Changing a minibinder for a biotin carboxyl carrier protein

The target was the biotin carboxyl carrier protein of acetyl-CoA carboxylase from Verrucomicrobiota.

Target sequence: MKKNGLSVFEIEKEGFRLKIQRAVPDQTTASAPPAAPSSPKAAAIAAEPTRTPREAAETKPLLKDIVSPMVGTFYRAGSPEAGPFVDVGKTVNEDSVVCIIEAMKVMNEIKAETNGVIAEVVAENGKPVQFGQVLFRVR

Starting binder: GRHLIRRQRQRPRYRGAVVEMEMRLYRDDNDPDVLTLEILPLIVYYEDGSRRTIPMNVQPTFRNVYAIIVELEFPDGTSVPQLVWRRQ

Predicted complex (target, then binder):
Amino acid sequence: MKKNGLSVFEIEKEGFRLKIQRAVPDQTTASAPPAAPSSPKAAAIAAEPTRTPREAAETKPLLKDIVSPMVGTFYRAGSPEAGPFVDVGKTVNEDSVVCIIEAMKVMNEIKAETNGVIAEVVAENGKPVQFGQVLFRVR
Amino acid sequence: GRHLIRRQRQRPRYRGAVVEMEMRLYRDDNDPDVLTLEILPLIVYYEDGSRRTIPMNVQPTFRNVYAIIVELEFPDGTSVPQLVWRRQ
């Protein structure tokens, strides 16, 4: 991982270790933007500004995002036989569990950390999610 | 002083253990580039019904950061990084 390890703080107690890091955004800016004359960077993957439809306008003002704190697989329920933790129209508070993100066999319950009503379930059950990916929108 | 800008509670479950984690992020009232991360004690629940409270007692301070990542490593070395905060 290309972390900028300027400040890494670690503490270990009773077999558990916490590592706290600062990180920079991914260095996806092409290393060679066109010099004003010309720049042959055909090999660079085009860094398309990814615009989801929700970013095109202020179509959903006042919505709050619940984002994934980790990379993993998104699940809407705690088990295959359970109903989803939340769906559109459900009232949540800061303590409400809204989903599970699984990575490396670690199942992490994600709390809403906000108050409101679920307006949209953005992530898809059983699909991978990235750091900061929007999972739900709350009105 | 300082004010709370983020509270993140996580409850990772792995190999029968559940770890309750709570992190609070504060912004300095006088310097908006200064953030302090408070990590509350971990509360670990084991399958046999026992519970351990592990005080981490740390409040690292960051200046001019773009993101704060906390990685919890279990005793067997399995670790999962979590994004606590990201600059918009």

All structures and binding effects here were computed rather than measured, so however plausible they seem, they remain predictions.

The first variant, Ile54→Val in the binder, was predicted to impair binding. Ile54 lay against target Lys13, Glu14 and Phe16, and valine reached the same residues, but neighboring binder Pro55 lost its backbone hydrogen bond to target Lys13. Valine is one carbon shorter and may have filled the site less snugly.

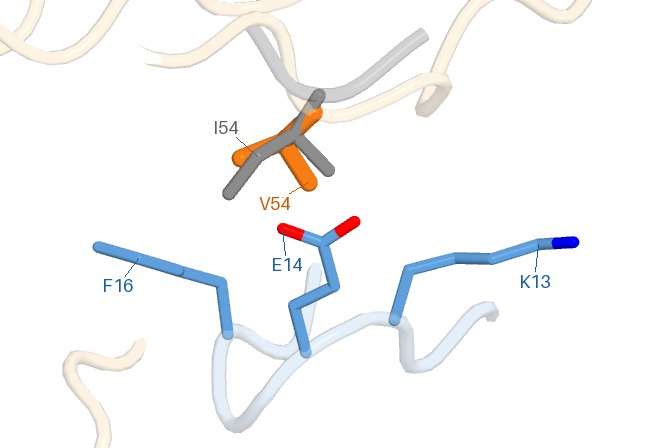
Ile54→Val beside target Lys13, Glu14 and Phe16, with the old side chain gray, the new one orange and target residues blue. Throughout, dashed lines are the polar contacts of just the one model drawn; the text counts only contacts that most of the models share.

With Val84→Phe, predicted affinity was much lower. Neither side chain made lasting contact with the target. Elsewhere, binder Arg7 lost its salt bridge to target Glu113, though Arg6 gained one, and Arg9 let go of the target's Glu94 backbone. The bulky ring may have disturbed the binder indirectly.

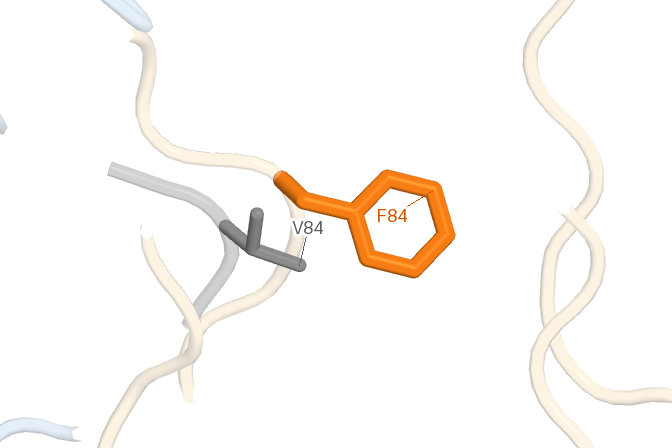
Val84→Phe, with no target residue near enough to be drawn.

Glu20→Asp and Leu42→Ile together were predicted to be severely damaging. Glu20 had no stable partner on the target, and Leu42 only grazed target Phe16. The variant could not be placed reliably on the target, so there were no new contacts to show which change mattered.

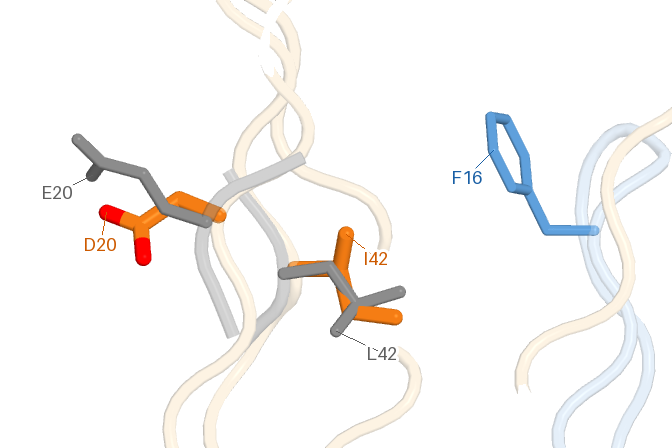
Leu42→Ile and Glu20→Asp, shown with target Phe16.

Pro12→Ser was predicted to improve binding. Proline had simply rested against target Asn108, whereas serine hydrogen-bonded to it. Next door, binder Arg11 exchanged its hydrogen bond to Asn108 for backbone pairing with target Glu109. Serine supplies a hydroxyl and a backbone NH, both missing in proline, and probably let this binder strand lie better along the target's. This variant became the incumbent.

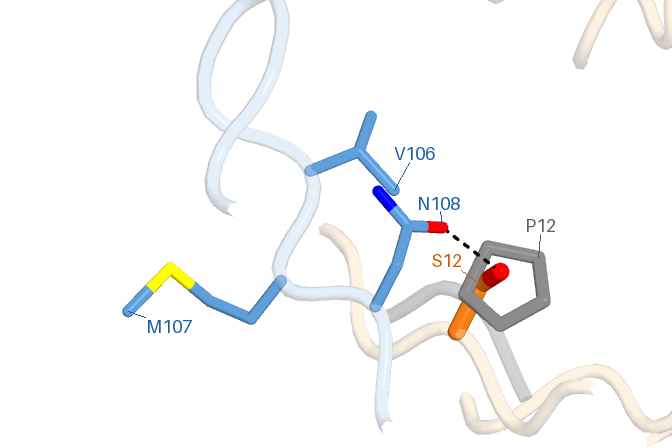
Pro12→Ser alongside target Val106, Met107 and Asn108.

Leu83→Pro was predicted to impair binding greatly. Leu83 had touched target Phe131 and formed a backbone hydrogen bond with target Pro69, but the new complex was too uncertain to interpret. Proline cannot donate that bond and fits poorly in a strand, which offered a likely explanation.

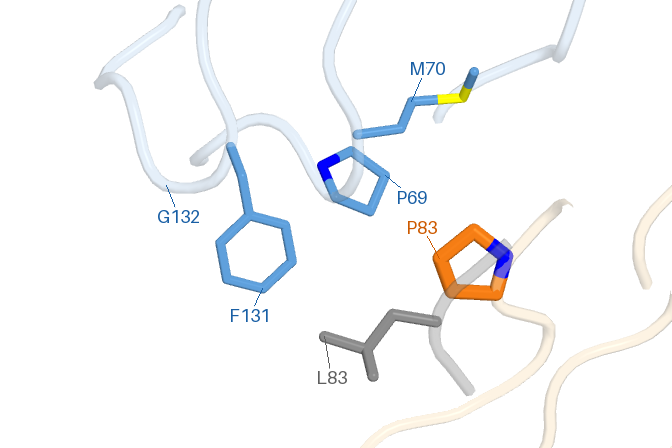
Leu83→Pro near target Pro69, Met70, Phe131 and Gly132.

Predicted affinity was lower for Pro60→Glu. This loop residue left target Ile20 and met target Phe9 instead, while binder Arg7 and Arg9 lost contacts around target Glu94, Asp95 and Glu113. A flexible, charged side chain was probably a poorer match than proline for these nonpolar neighbors.

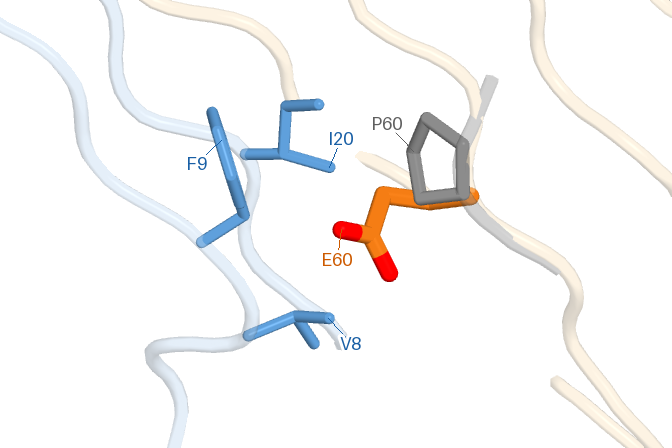
Pro60→Glu with target Val8, Phe9 and Ile20, the old binder superimposed on the new pose.

Glu71→Leu was predicted to be tolerated, with no clear gain, and the incumbent stayed. Leucine kept the backbone pairing and contact with target Lys19 and also reached target Gln21. The backbone seemed to matter more here than the negative charge.

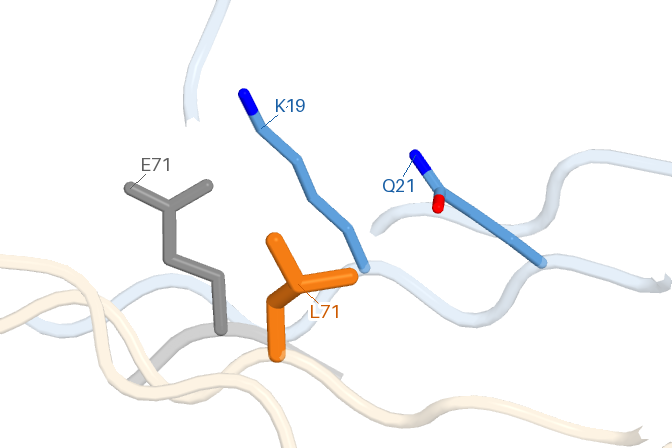
Glu71→Leu beside target Lys19 and Gln21.

The combination of Glu71→Arg and Leu72→Val was predicted to be damaging. Arginine preserved the pairing with target Lys19 but put a positive charge near that lysine. Leu72 had brushed target Phe16, Arg17 and Leu18, and the shorter valine no longer reached Phe16. Charge repulsion, looser packing or both could have been responsible.

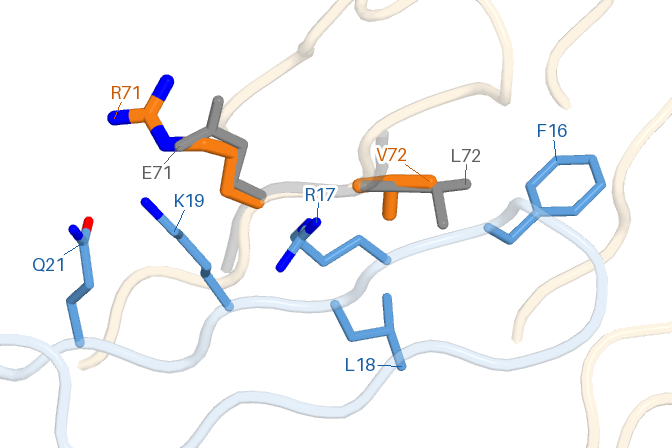
Glu71→Arg and Leu72→Val along target Phe16, Arg17, Leu18, Lys19 and Gln21.

Glu73→Asp with Pro75→Thr gave far lower predicted affinity. Aspartate retained the backbone pairing with target Arg17 and added a salt bridge to it. Pro75 had sat against target Gly15 and Phe16, while threonine touched only Gly15. Losing the rigid proline beside that aromatic ring may have been costly, although the two effects could not be separated.

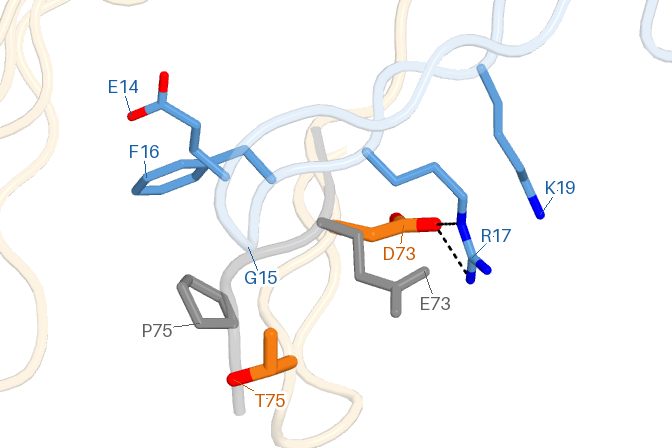
Glu73→Asp and Pro75→Thr near target Gly15, Phe16, Arg17 and Lys19.

For Phe62→Leu, predicted affinity was higher. The phenylalanine had leaned on target Ile20 and Arg22, and leucine turned to target Val8 instead. Binder Met21 gained contact with target Leu18, and binder Gln10 hydrogen-bonded to the backbone of target Glu109, though binder Val70 lost touch with target Ile20. The smaller hydrophobic side chain may have let the surfaces settle together more comfortably. Leu62 joined Ser12 in the incumbent.

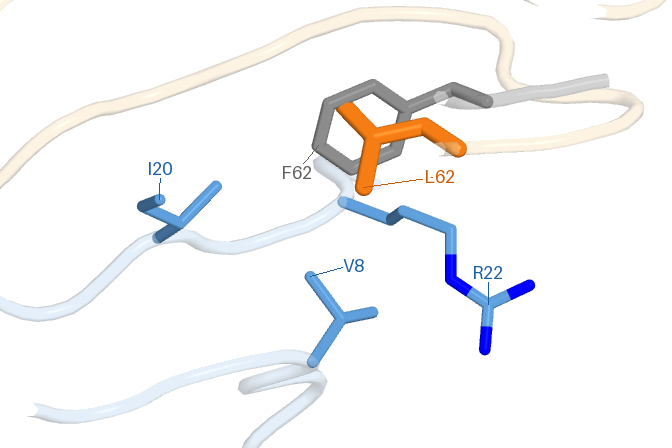
Phe62→Leu among target Val8, Ile20 and Arg22.

Val70→Ile and Pro81→Val were jointly predicted to impair binding severely. Val70 had nestled against target Leu18, but isoleucine only skimmed Leu18, Lys19 and Ile20. Pro81 had met target Phe131, and valine found no consistent partner. Binder Arg11 also lost its salt bridge to target Glu109. Both changes kept nonpolar chemistry, which suggested that shape mattered at one or both sites.

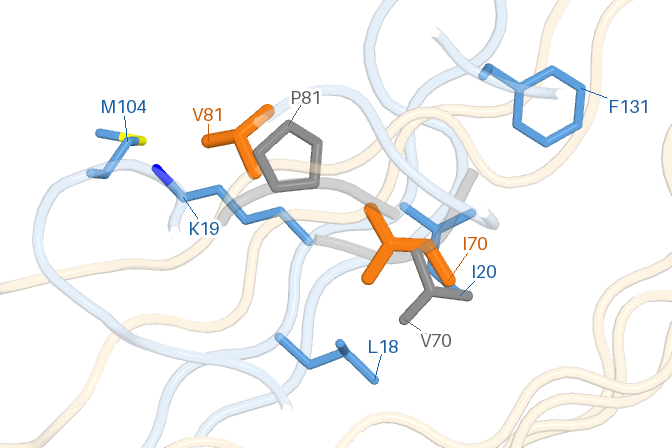
Pro81→Val and Val70→Ile with target Leu18, Lys19, Ile20, Met104 and Phe131.

A large drop in predicted affinity followed Arg13→Ile with Ala67→Leu. The positions kept their backbone pairing with target Met107 and Ala23, respectively, and each new side chain added contact with its partner. Elsewhere, binder Arg9, Tyr14 and Pro60 lost contact with target Lys111, Lys105 and Ile20, in that order. The local contacts did not explain so large a loss.

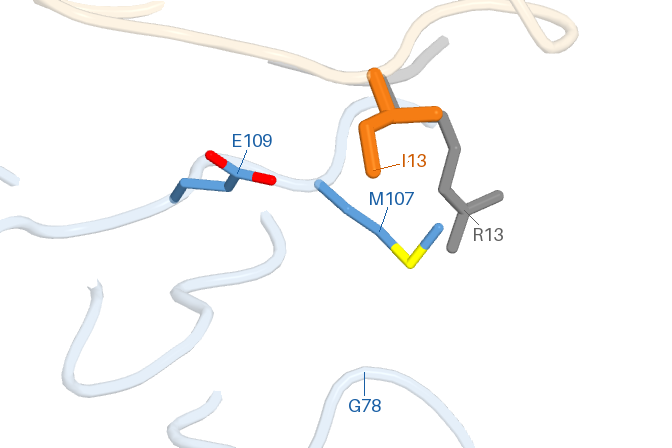
Arg13→Ile near target Gly78, Met107 and Glu109.

Pro41→Val was predicted to impair binding. This loop position had no regular contact with the target before or after. Nearby binder Ile39 slipped away from target Ile20, and contacts around target Ile11 and Lys13 were rearranged. The proline may have helped hold the neighboring binder strands in place.

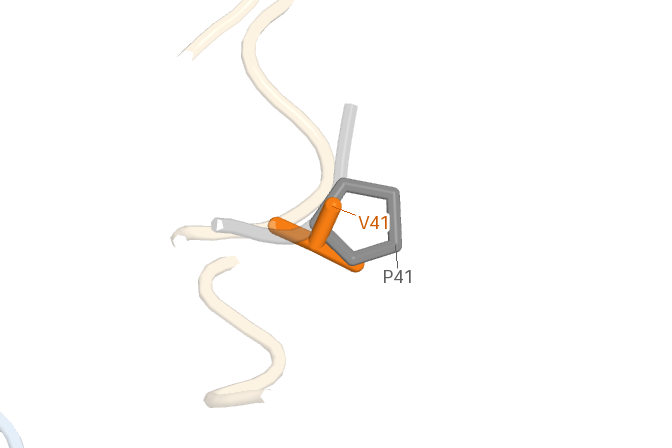
Pro41→Val, with no target residue within drawing range.

Glu73→Ile left predicted affinity essentially unchanged and was not carried forward. In the incumbent, Glu73 now formed a salt bridge with target Arg17. Isoleucine gave that up but kept the backbone pairing and lay against both Arg17 and target Lys19. An acid thus seemed optional here, perhaps because isoleucine suits a strand and can rest on the carbon stems of those basic side chains.

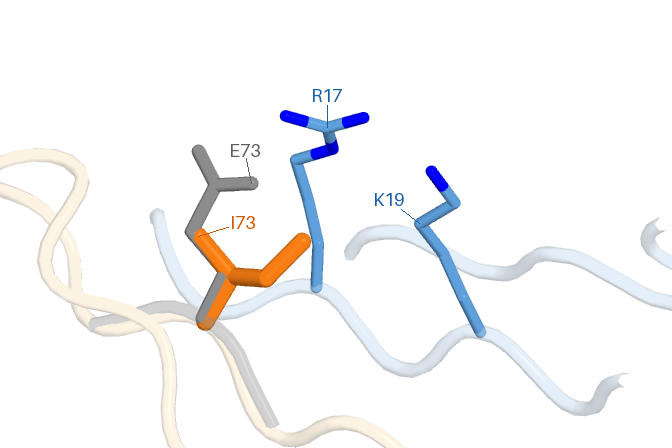
Glu73→Ile beside target Arg17 and Lys19.

Gln10→Ile together with Tyr14→His was predicted to be advantageous. Position 10 traded its hydrogen bond to the backbone of target Glu109 for packing against target Met70 and Asn108. Histidine kept the tyrosine's contact with target Val106 but not with Lys105, and binder Leu72 settled onto target Phe16. A strand-favoring hydrophobic residue beside the methionine was a plausible source of the gain, but neither change was tested alone. Both entered the incumbent.

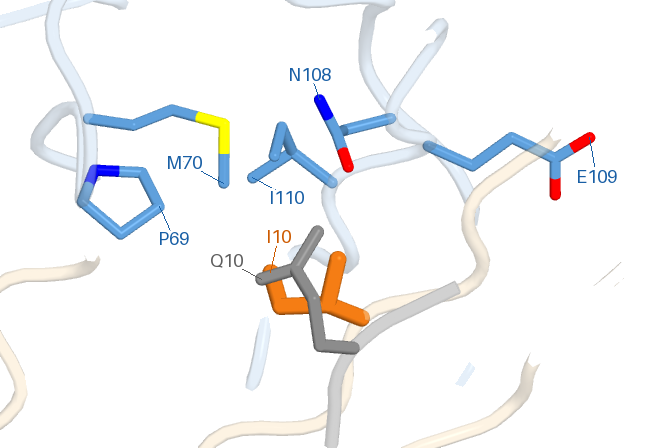
Gln10→Ile among target Pro69, Met70, Asn108, Glu109 and Ile110.

Phe74→Leu was predicted to be highly damaging. The phenylalanine had spanned target Phe16 and Val106, which are far apart in sequence, whereas leucine reached only Phe16. Binder Gln82 also lost contact with target Met70. The large ring probably served to join the two parts of the interface.

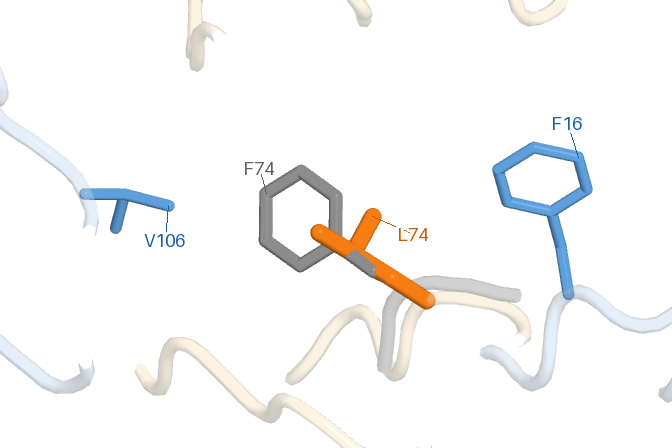
Phe74→Leu with target Phe16 and Val106.

Ala67→Ile was predicted to be tolerated without benefit, so alanine remained. Both residues paired with target Ala23 through the backbone alone. Since a larger side chain fitted here, bulk at 67 seemed an unlikely sole cause of the earlier result for Arg13→Ile with Ala67→Leu, though leucine and isoleucine differ in shape.

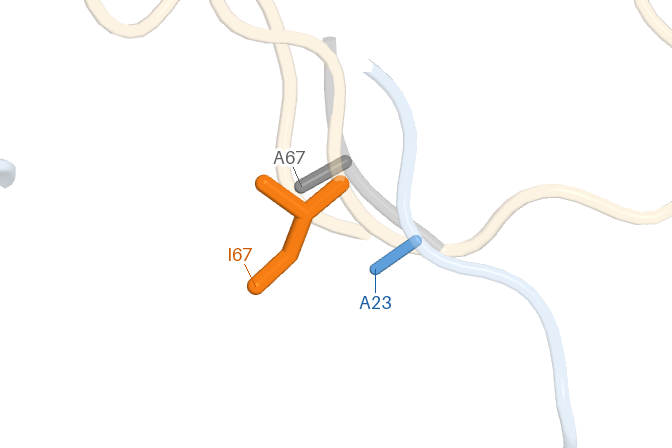
Ala67→Ile next to target Ala23.

Tyr46→Phe with Val70→Asp was predicted to impair binding drastically. Tyr46 had made only glancing contact with target Phe16, Val70 had rested on target Leu18, and the variant yielded no trustworthy arrangement of the complex. Placing a charge against a hydrophobic surface looked like the harsher change, but the loss of the tyrosine hydroxyl could not be ruled out.

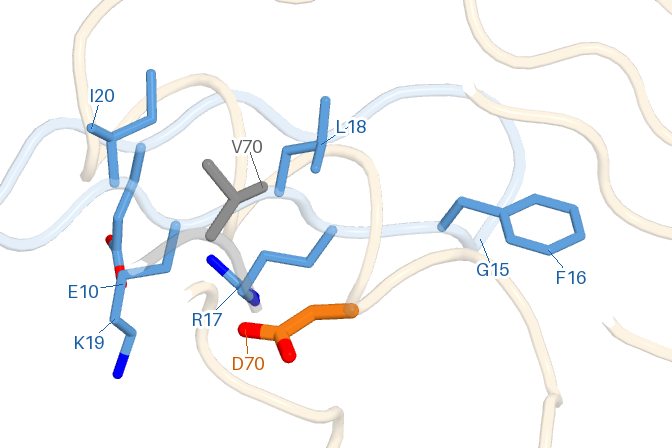
Val70→Asp near target Phe16, Arg17, Leu18, Lys19 and Ile20, the variant overlaid on the earlier design's pose.

The best design overall carried Gln10→Ile, Pro12→Ser, Tyr14→His and Phe62→Leu. Its predicted affinity was much higher than that of the starting binder, and its interface was modelled with confidence.

Final binder: GRHLIRRQRIRSRHRGAVVEMEMRLYRDDNDPDVLTLEILPLIVYYEDGSRRTIPMNVQPTLRNVYAIIVELEFPDGTSVPQLVWRRQ

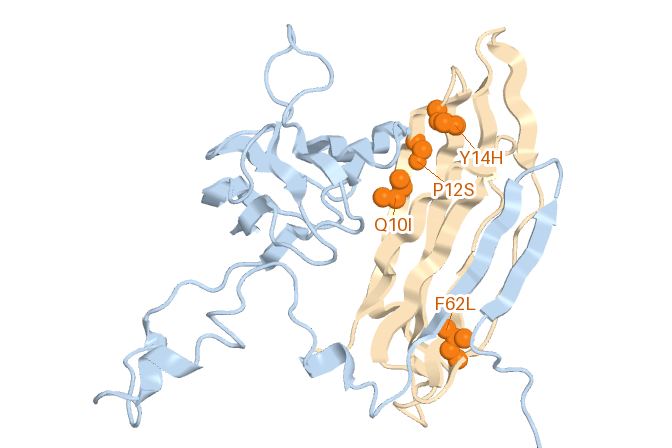
The whole final complex, with the target pale blue, the binder pale orange and side chains that differ from the start as orange spheres.

For this target, the predictions favored a binder that paired its backbone with two target strands. Binder residues 66 to 73 ran along target Ala23 to Arg17, and the side chains at 67, 71 and 73 each had room for variation. Binder Arg11 and Arg13 paired with target Glu109 and Met107. That stretch did best with a small hydrogen-bonding serine at 12, facing target Asn108, and with Ile10 and His14 in combination. Binder Arg7 and Arg9 supplied positive charge for target Glu94, Asp95 and Glu113, although neither was changed directly.

The predictions also favored well-fitted nonpolar side chains over target Phe16, Leu18 and Ile20, including binder Ile54, Met56, Pro60 and Val70, with leucine rather than phenylalanine at 62. Position 74 preferred an aromatic ring able to reach both target Phe16 and Val106, and Leu83 provided a backbone NH for target Pro69 and a hydrophobic side chain for target Phe131. They argued against proline at 12 or 83, smaller side chains at 54 or 74, and charge at 60 and probably 70. Pro75 and Pro81 seemed safest left alone, though each was changed only as part of a pair, and even away from the target, replacing Pro41 or enlarging Val84 was predicted to impair binding.